# Shaping a nanobody against a sulfurtransferase

The target is a sulfurtransferase from Rhodobacterales: MFNLKALFGTGLDAADAIEKHRNGTITVVDVRDLTEVRTSGLARGALHIPLSSLQKKADPKNPEFITDLHANACIALYCASGARSMAGKRILKKLGYQNVHNIGGLDHWRRAGGVVEAI

The starting binder is a nanobody: QVQLVETGGGLVQAGGSLRLSCATSGFTVSTSGGGWYRQAPGKERELVASINRNGRTYYADSVKGRFTISRDNAKNTISLEMNSLKPDDTAVYYCNISITGVGATTNWGQGTQVTVSS

Numbering runs sequentially along each chain, not by an antibody scheme. The structures are modelled, and each verdict on binding is a prediction drawn from them, not a measurement.

The site centres on target residues Pro63 to Asn72, a loop running into a short helical stretch, with Gly45 to His48 alongside. At the start, the binder's CDR1 reaches target Thr67 and Asp68, CDR2 spans the surface from His21 to Asn72, and CDR3 lies along Leu47, His48 and Glu64 to Thr67.

Each design is compared with the parent sequence, the best so far. Edits, always in the binder, carry forward only when the design outranks that parent.

## CDR1 and CDR2

Asn52→Thr, in CDR2, gives a better predicted binder and is kept. Asparagine only grazes target Asp68, whereas threonine rests against Asp68 and Ala71, plausibly because its compact, branched side chain fits there. Binder Arg53 also gains a backbone hydrogen bond to Asp68, though it stops leaning on target Gly45.

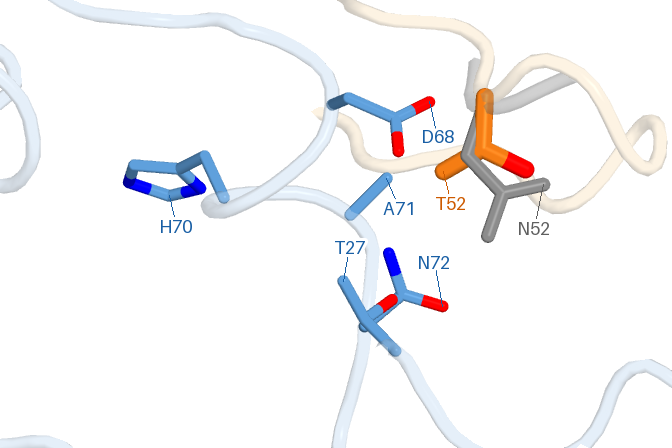
Asn52→Thr near target Asp68, His70 and Ala71, with the old side chain gray, the new one orange and target residues blue. Only one of the repeated predictions is pictured each time, with dashes for its possible hydrogen bonds; the text counts only contacts that most of the models share.

Tyr58→Arg ranks lower. The tyrosine lies against target His70 and Ala71; arginine hydrogen-bonds to His70 but leaves Ala71, and binder Arg53 loses its backbone bond to Asp68. The new bond apparently does not cover these losses.

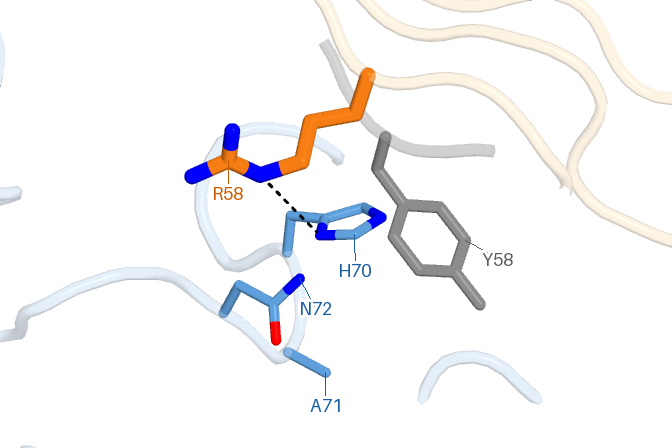
Tyr58→Arg beside target His70, Ala71 and Asn72.

With Gly35→Asn, in CDR1, the design ranks higher and becomes the parent sequence. Glycine hardly reaches target Thr67. Asparagine hydrogen-bonds to it and touches Phe65 as well, probably filling unused space, while binder Tyr58 picks up target Asn72.

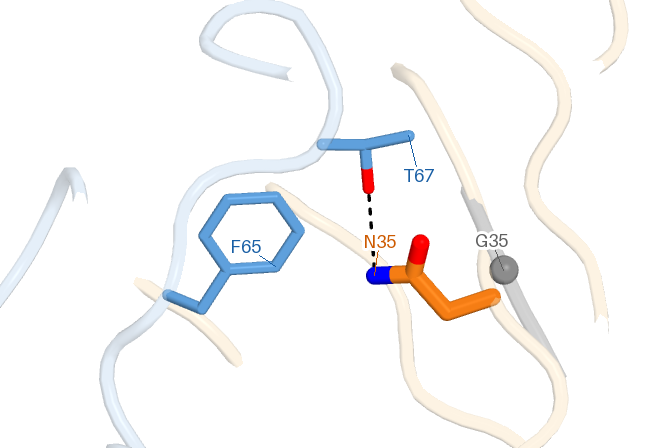
Gly35→Asn beside target Phe65 and Thr67.

Arg53→Lys + Tyr58→Leu + Gly101→Leu makes a far poorer predicted binder. Lysine keeps the positive charge, yet loses arginine's salt bridge to target Asp68 and its hydrogen bond to the Gly45 backbone. Leu58 retains target His70 but not Asn72, and Leu101 finds no lasting partner. Binder Ala104 also loses its backbone pairing with target His48, so no single edit can be blamed.

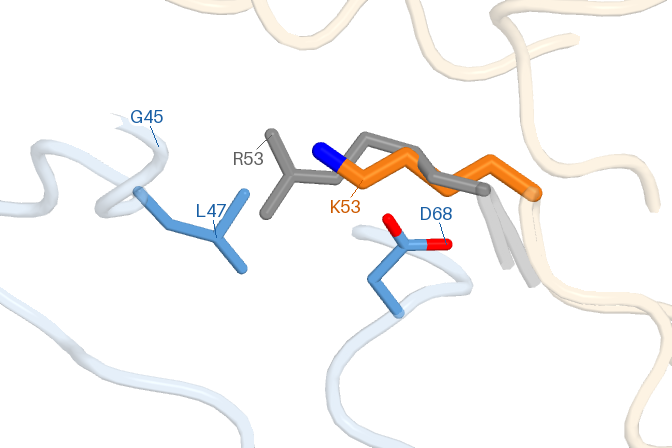
Arg53→Lys among target Gly45, Leu47 and Asp68.

Arg56→Asn leaves the ranking essentially unchanged, so the parent sequence stays. Arginine only skims target Gly24 and Thr25, and asparagine skims Gly24. In this parent, little seems to depend on the position.

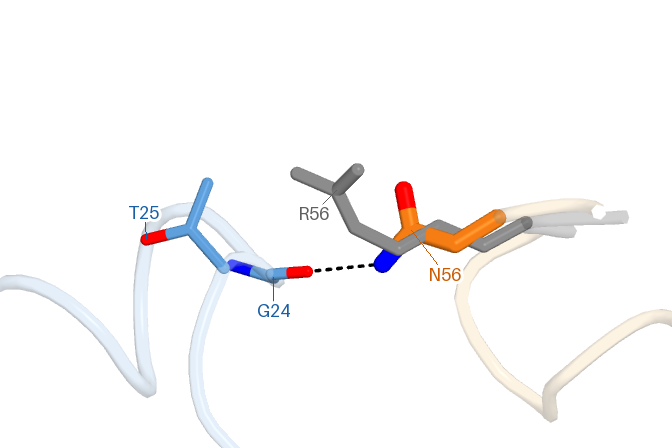
Arg56→Asn near target Gly24 and Thr25.

Gly33→Phe ranks worse. The ring presses against target Thr67 and Asp68, which glycine merely brushes, but the binder moves. Binder Arg56 gains a hydrogen bond to the target's Ala71 backbone, while Gly34, Tyr37 and Arg53 lose theirs to target Thr67, Pro60 and Gly45. The ring is probably too bulky for the original arrangement.

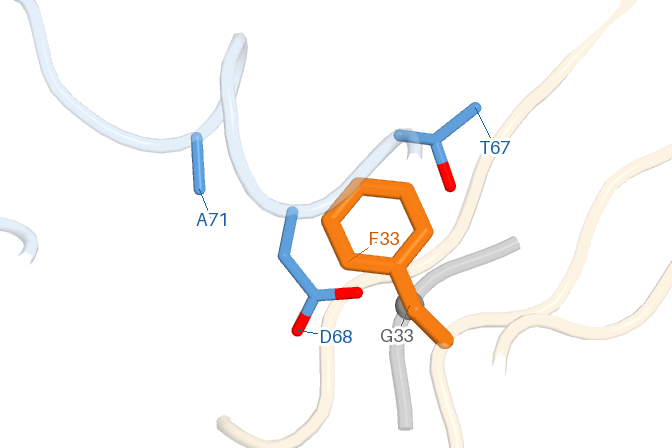
Gly33→Phe beside target Thr67, Asp68 and Ala71.

## CDR3 and the surface around target Leu47

Tyr58→Asn + Ser98→Asn + Thr100→Leu is a better predicted binder, and all three edits carry forward. Asn58 gives up most of tyrosine's contact. In CDR3, Asn98 hydrogen-bonds to the target backbone at Phe65 and Thr67, where serine bonded only to Thr67. Leu100 keeps threonine's contact with target Leu47 and extends to Asp68.

Elsewhere, the binder's own Leu47 meets target Phe65, and binder Ser50 bonds to Thr67 as Gly34 and Asn35 lose their hydrogen bonds to it. The gain belongs to the edits as a group.

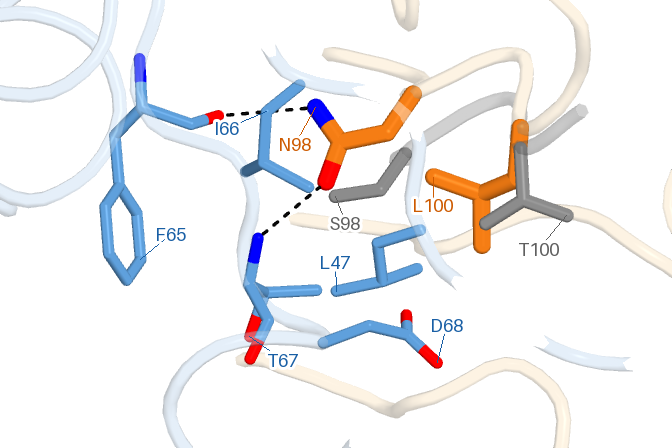
Ser98→Asn and Thr100→Leu against target Leu47 and Phe65 to Asp68.

Thr52→Asn + Asn98→Ser + Leu100→Ser ranks far lower. No reliable binding arrangement emerges, so the new contacts cannot be read. The edits remove the side chains that meet target Ala71, the Phe65 backbone and Leu47, but their separate costs are unknown.

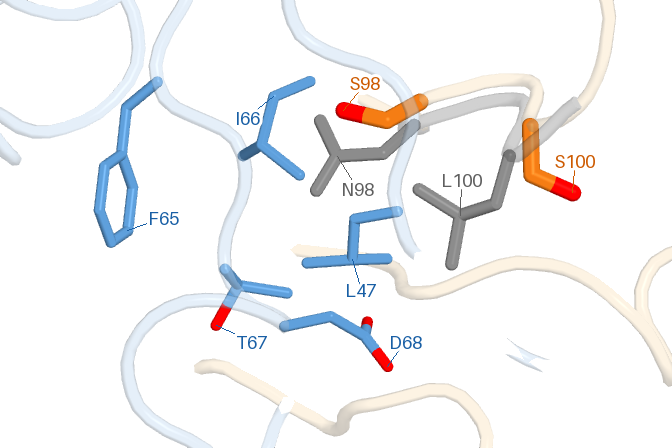
Asn98→Ser and Leu100→Ser, laid onto the parent's pose near target Leu47 and Phe65 to Asp68.

Leu100→Asp alone yields a much poorer predicted binder. Leucine covers target Leu47 and Asp68, while aspartate scarcely reaches Leu47. A carboxylate is likely unwelcome between a hydrophobic residue and another acid. Binder Asn35 and Asn98 gain hydrogen bonds to target Thr67, but Ser50 lets go of it.

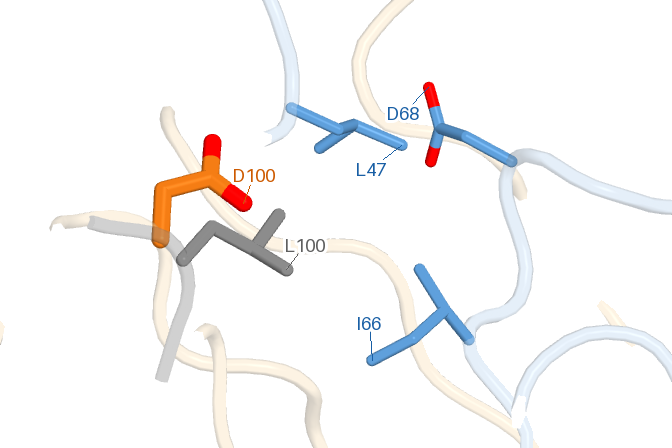
Leu100→Asp near target Leu47, Ile66 and Asp68.

For Leu100→Gln + Gly101→Tyr + Thr106→Asn, the ranking is far worse, with no dependable placement of the binder. The edits put a polar group by target Leu47, a ring where glycine skirted His48, and an amide in place of the threonine bonded to the Glu64 backbone. Any of these could contribute.

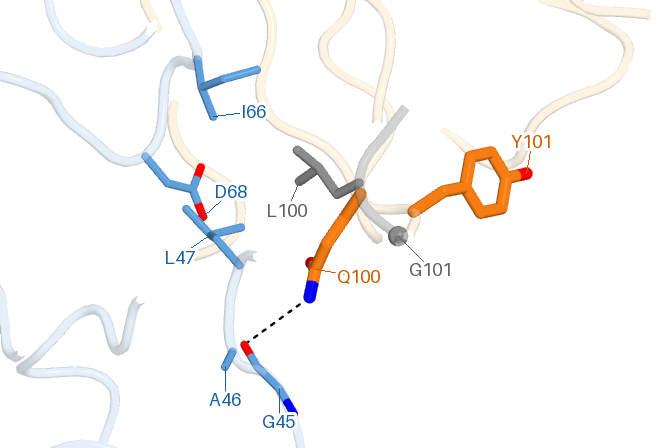
Leu100→Gln and Gly101→Tyr near target Gly45 to Leu47, Ile66 and Asp68.

Leu100→Met ranks lower. Methionine keeps target Leu47 and Asp68 and adds Ile66, while binder Ser50 sits less snugly against Thr67. These contacts do not clearly explain the drop. It is milder than with aspartate, which suggests that hydrophobicity matters here and that leucine's branched shape may add something more.

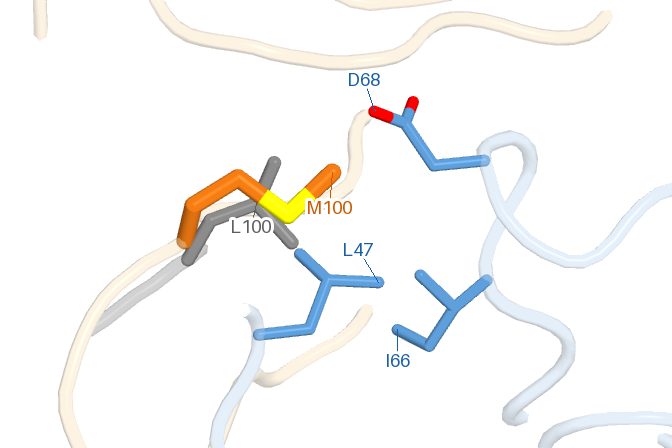
Leu100→Met among target Leu47, Ile66 and Asp68.

## CDR2 and CDR3 around target Asp68

Arg53→Leu produces a far poorer predicted binder. The backbone hydrogen bond to target Asp68 survives, but the salt bridge, the side-chain packing and the bond to the Gly45 backbone disappear. Leucine has neither charge nor a side-chain donor, so this single edit suggests that arginine's polar tip matters greatly.

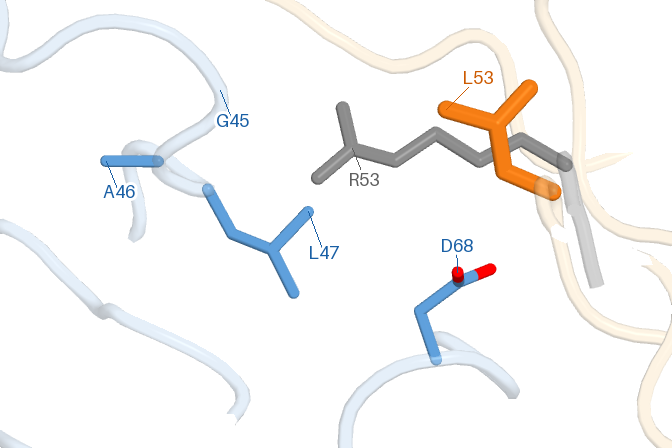
Arg53→Leu near target Gly45 to Leu47 and Asp68.

Asn35→Met + Leu100→Met + Thr106→Arg ranks much lower. The binder settles differently, with Met35 touching target Phe65 as well as Thr67, and Met100 holding no consistent contact. Arg106 trades threonine's bond to the Glu64 backbone for a salt bridge with that target residue. Binder Ser50 loses target Thr67, and Thr52 loses Ala71. A new salt bridge is no guarantee of improvement when the surrounding fit changes.

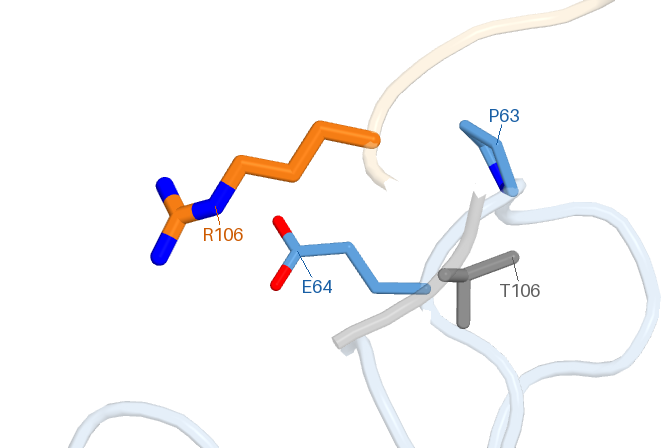
Thr106→Arg near target Pro63 and Glu64, with the old binder laid onto the new pose.

Asn54→Arg + Asn98→Gln + Ala104→Ile also ranks far worse. Arg54 reaches target His21 and Gly24 from a previously unengaged position, and Gln98 keeps asparagine's bonds while adding another to Thr67. Ile104 gains target Leu47 but loses alanine's backbone hydrogen bonds to His48 and Lys57. Those losses may outweigh the additions, although no design tests this edit alone.

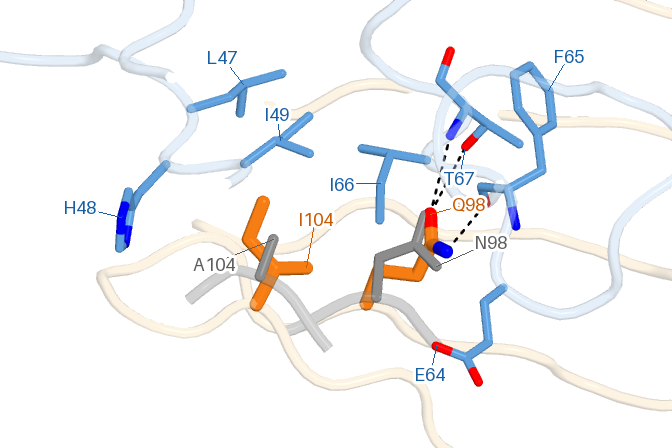
Asn98→Gln and Ala104→Ile beside target Leu47 to Ile49 and Glu64 to Thr67.

Ser50→His + Thr52→His + Ala104→Gln is a poorer predicted binder. Both histidines keep their predecessors' partners and add hydrogen bonds to target Asp68, but binder Arg53 loses its backbone bond there. Gln104 bonds to the target's His48 backbone without alanine's backbone-to-backbone pairing or its link to Lys57. The larger side chains may be displacing useful contacts.

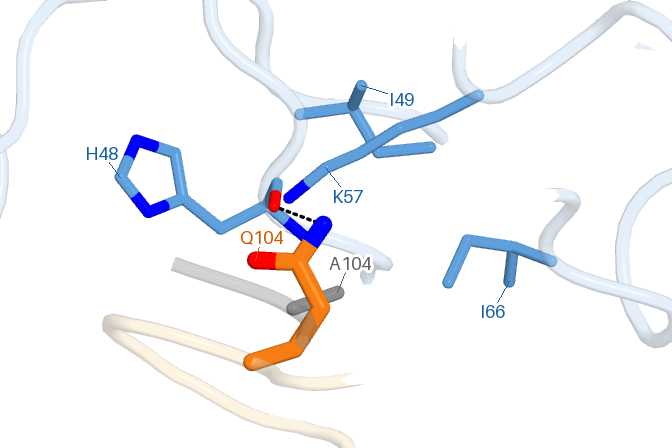
Ala104→Gln near target His48, Ile49, Lys57 and Ile66.

With Ser50→His + Arg53→Trp + Val102→Tyr, the design ranks far lower. The binder is repositioned, and His50 only brushes target Thr67 and Asp68. Trp53 leaves Asp68 to lie against target His21, Arg44 and Gly45. Tyr102 loses valine's hydrophobic seat on target Leu34, Val37 and Ile119. Several likely anchors go at once.

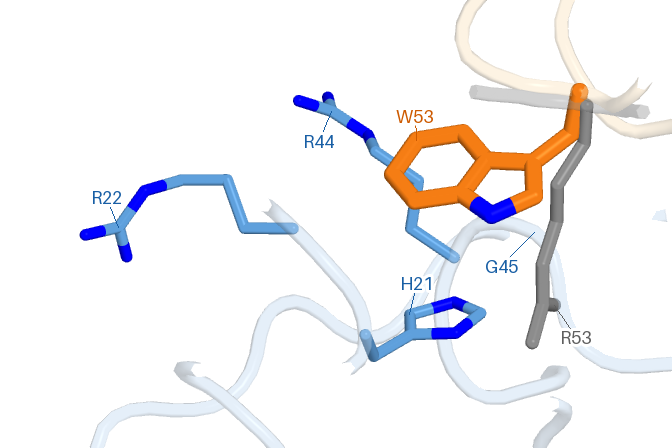
Arg53→Trp near target His21, Arg22, Arg44 and Gly45, with the old binder laid onto the new pose.

Arg53→Asp gives a much poorer predicted binder, for which no trustworthy complex is modelled. Reversing the charge removes the salt-bridge partner of target Asp68 and would plausibly repel it.

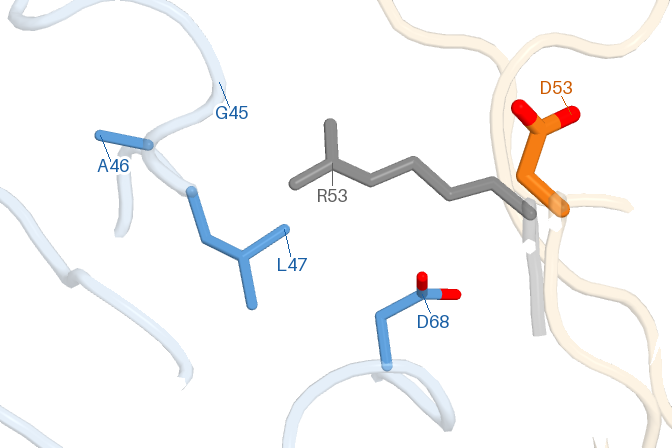
Arg53→Asp, laid onto the parent's pose near target Gly45 to Leu47 and Asp68.

## The interface as a whole

The best design carries Gly35→Asn + Asn52→Thr + Tyr58→Asn + Ser98→Asn + Thr100→Leu. It ranks far higher than the start, and its predicted interface is confident.

Its sequence is: QVQLVETGGGLVQAGGSLRLSCATSGFTVSTSGGNWYRQAPGKERELVASITRNGRTNYADSVKGRFTISRDNAKNTISLEMNSLKPDDTAVYYCNINILGVGATTNWGQGTQVTVSS

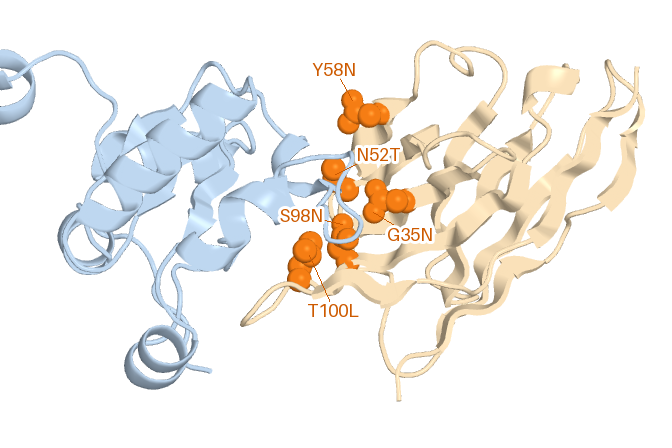
The final complex, with the target pale blue, the binder pale orange and side chains that differ from the start as orange spheres.

The predictions favor arginine at binder position 53, linking target Asp68 to the Gly45 backbone, and leucine at 100, covering target Leu47 and Asp68. They also favor compact polar residues along target Phe65 to Ala71. Single edits support Asn35 and Thr52, while Ser50 and Asn98 are supported only within combinations.

Other binder contacts look worth preserving, though they are not tested individually. Val102 meets the hydrophobic patch of target Leu34, Val37 and Ile119, and the Gly103 and Ala104 backbones bond to target His48. Tyr37, Thr106 and Trp108 bond to the target backbone at Pro60, Glu64 and Pro63.

The predictions disfavor acids at binder positions 53 and 100, leucine at 53, a bulky ring at 33, and larger side chains that add contacts at the expense of existing backbone hydrogen bonds.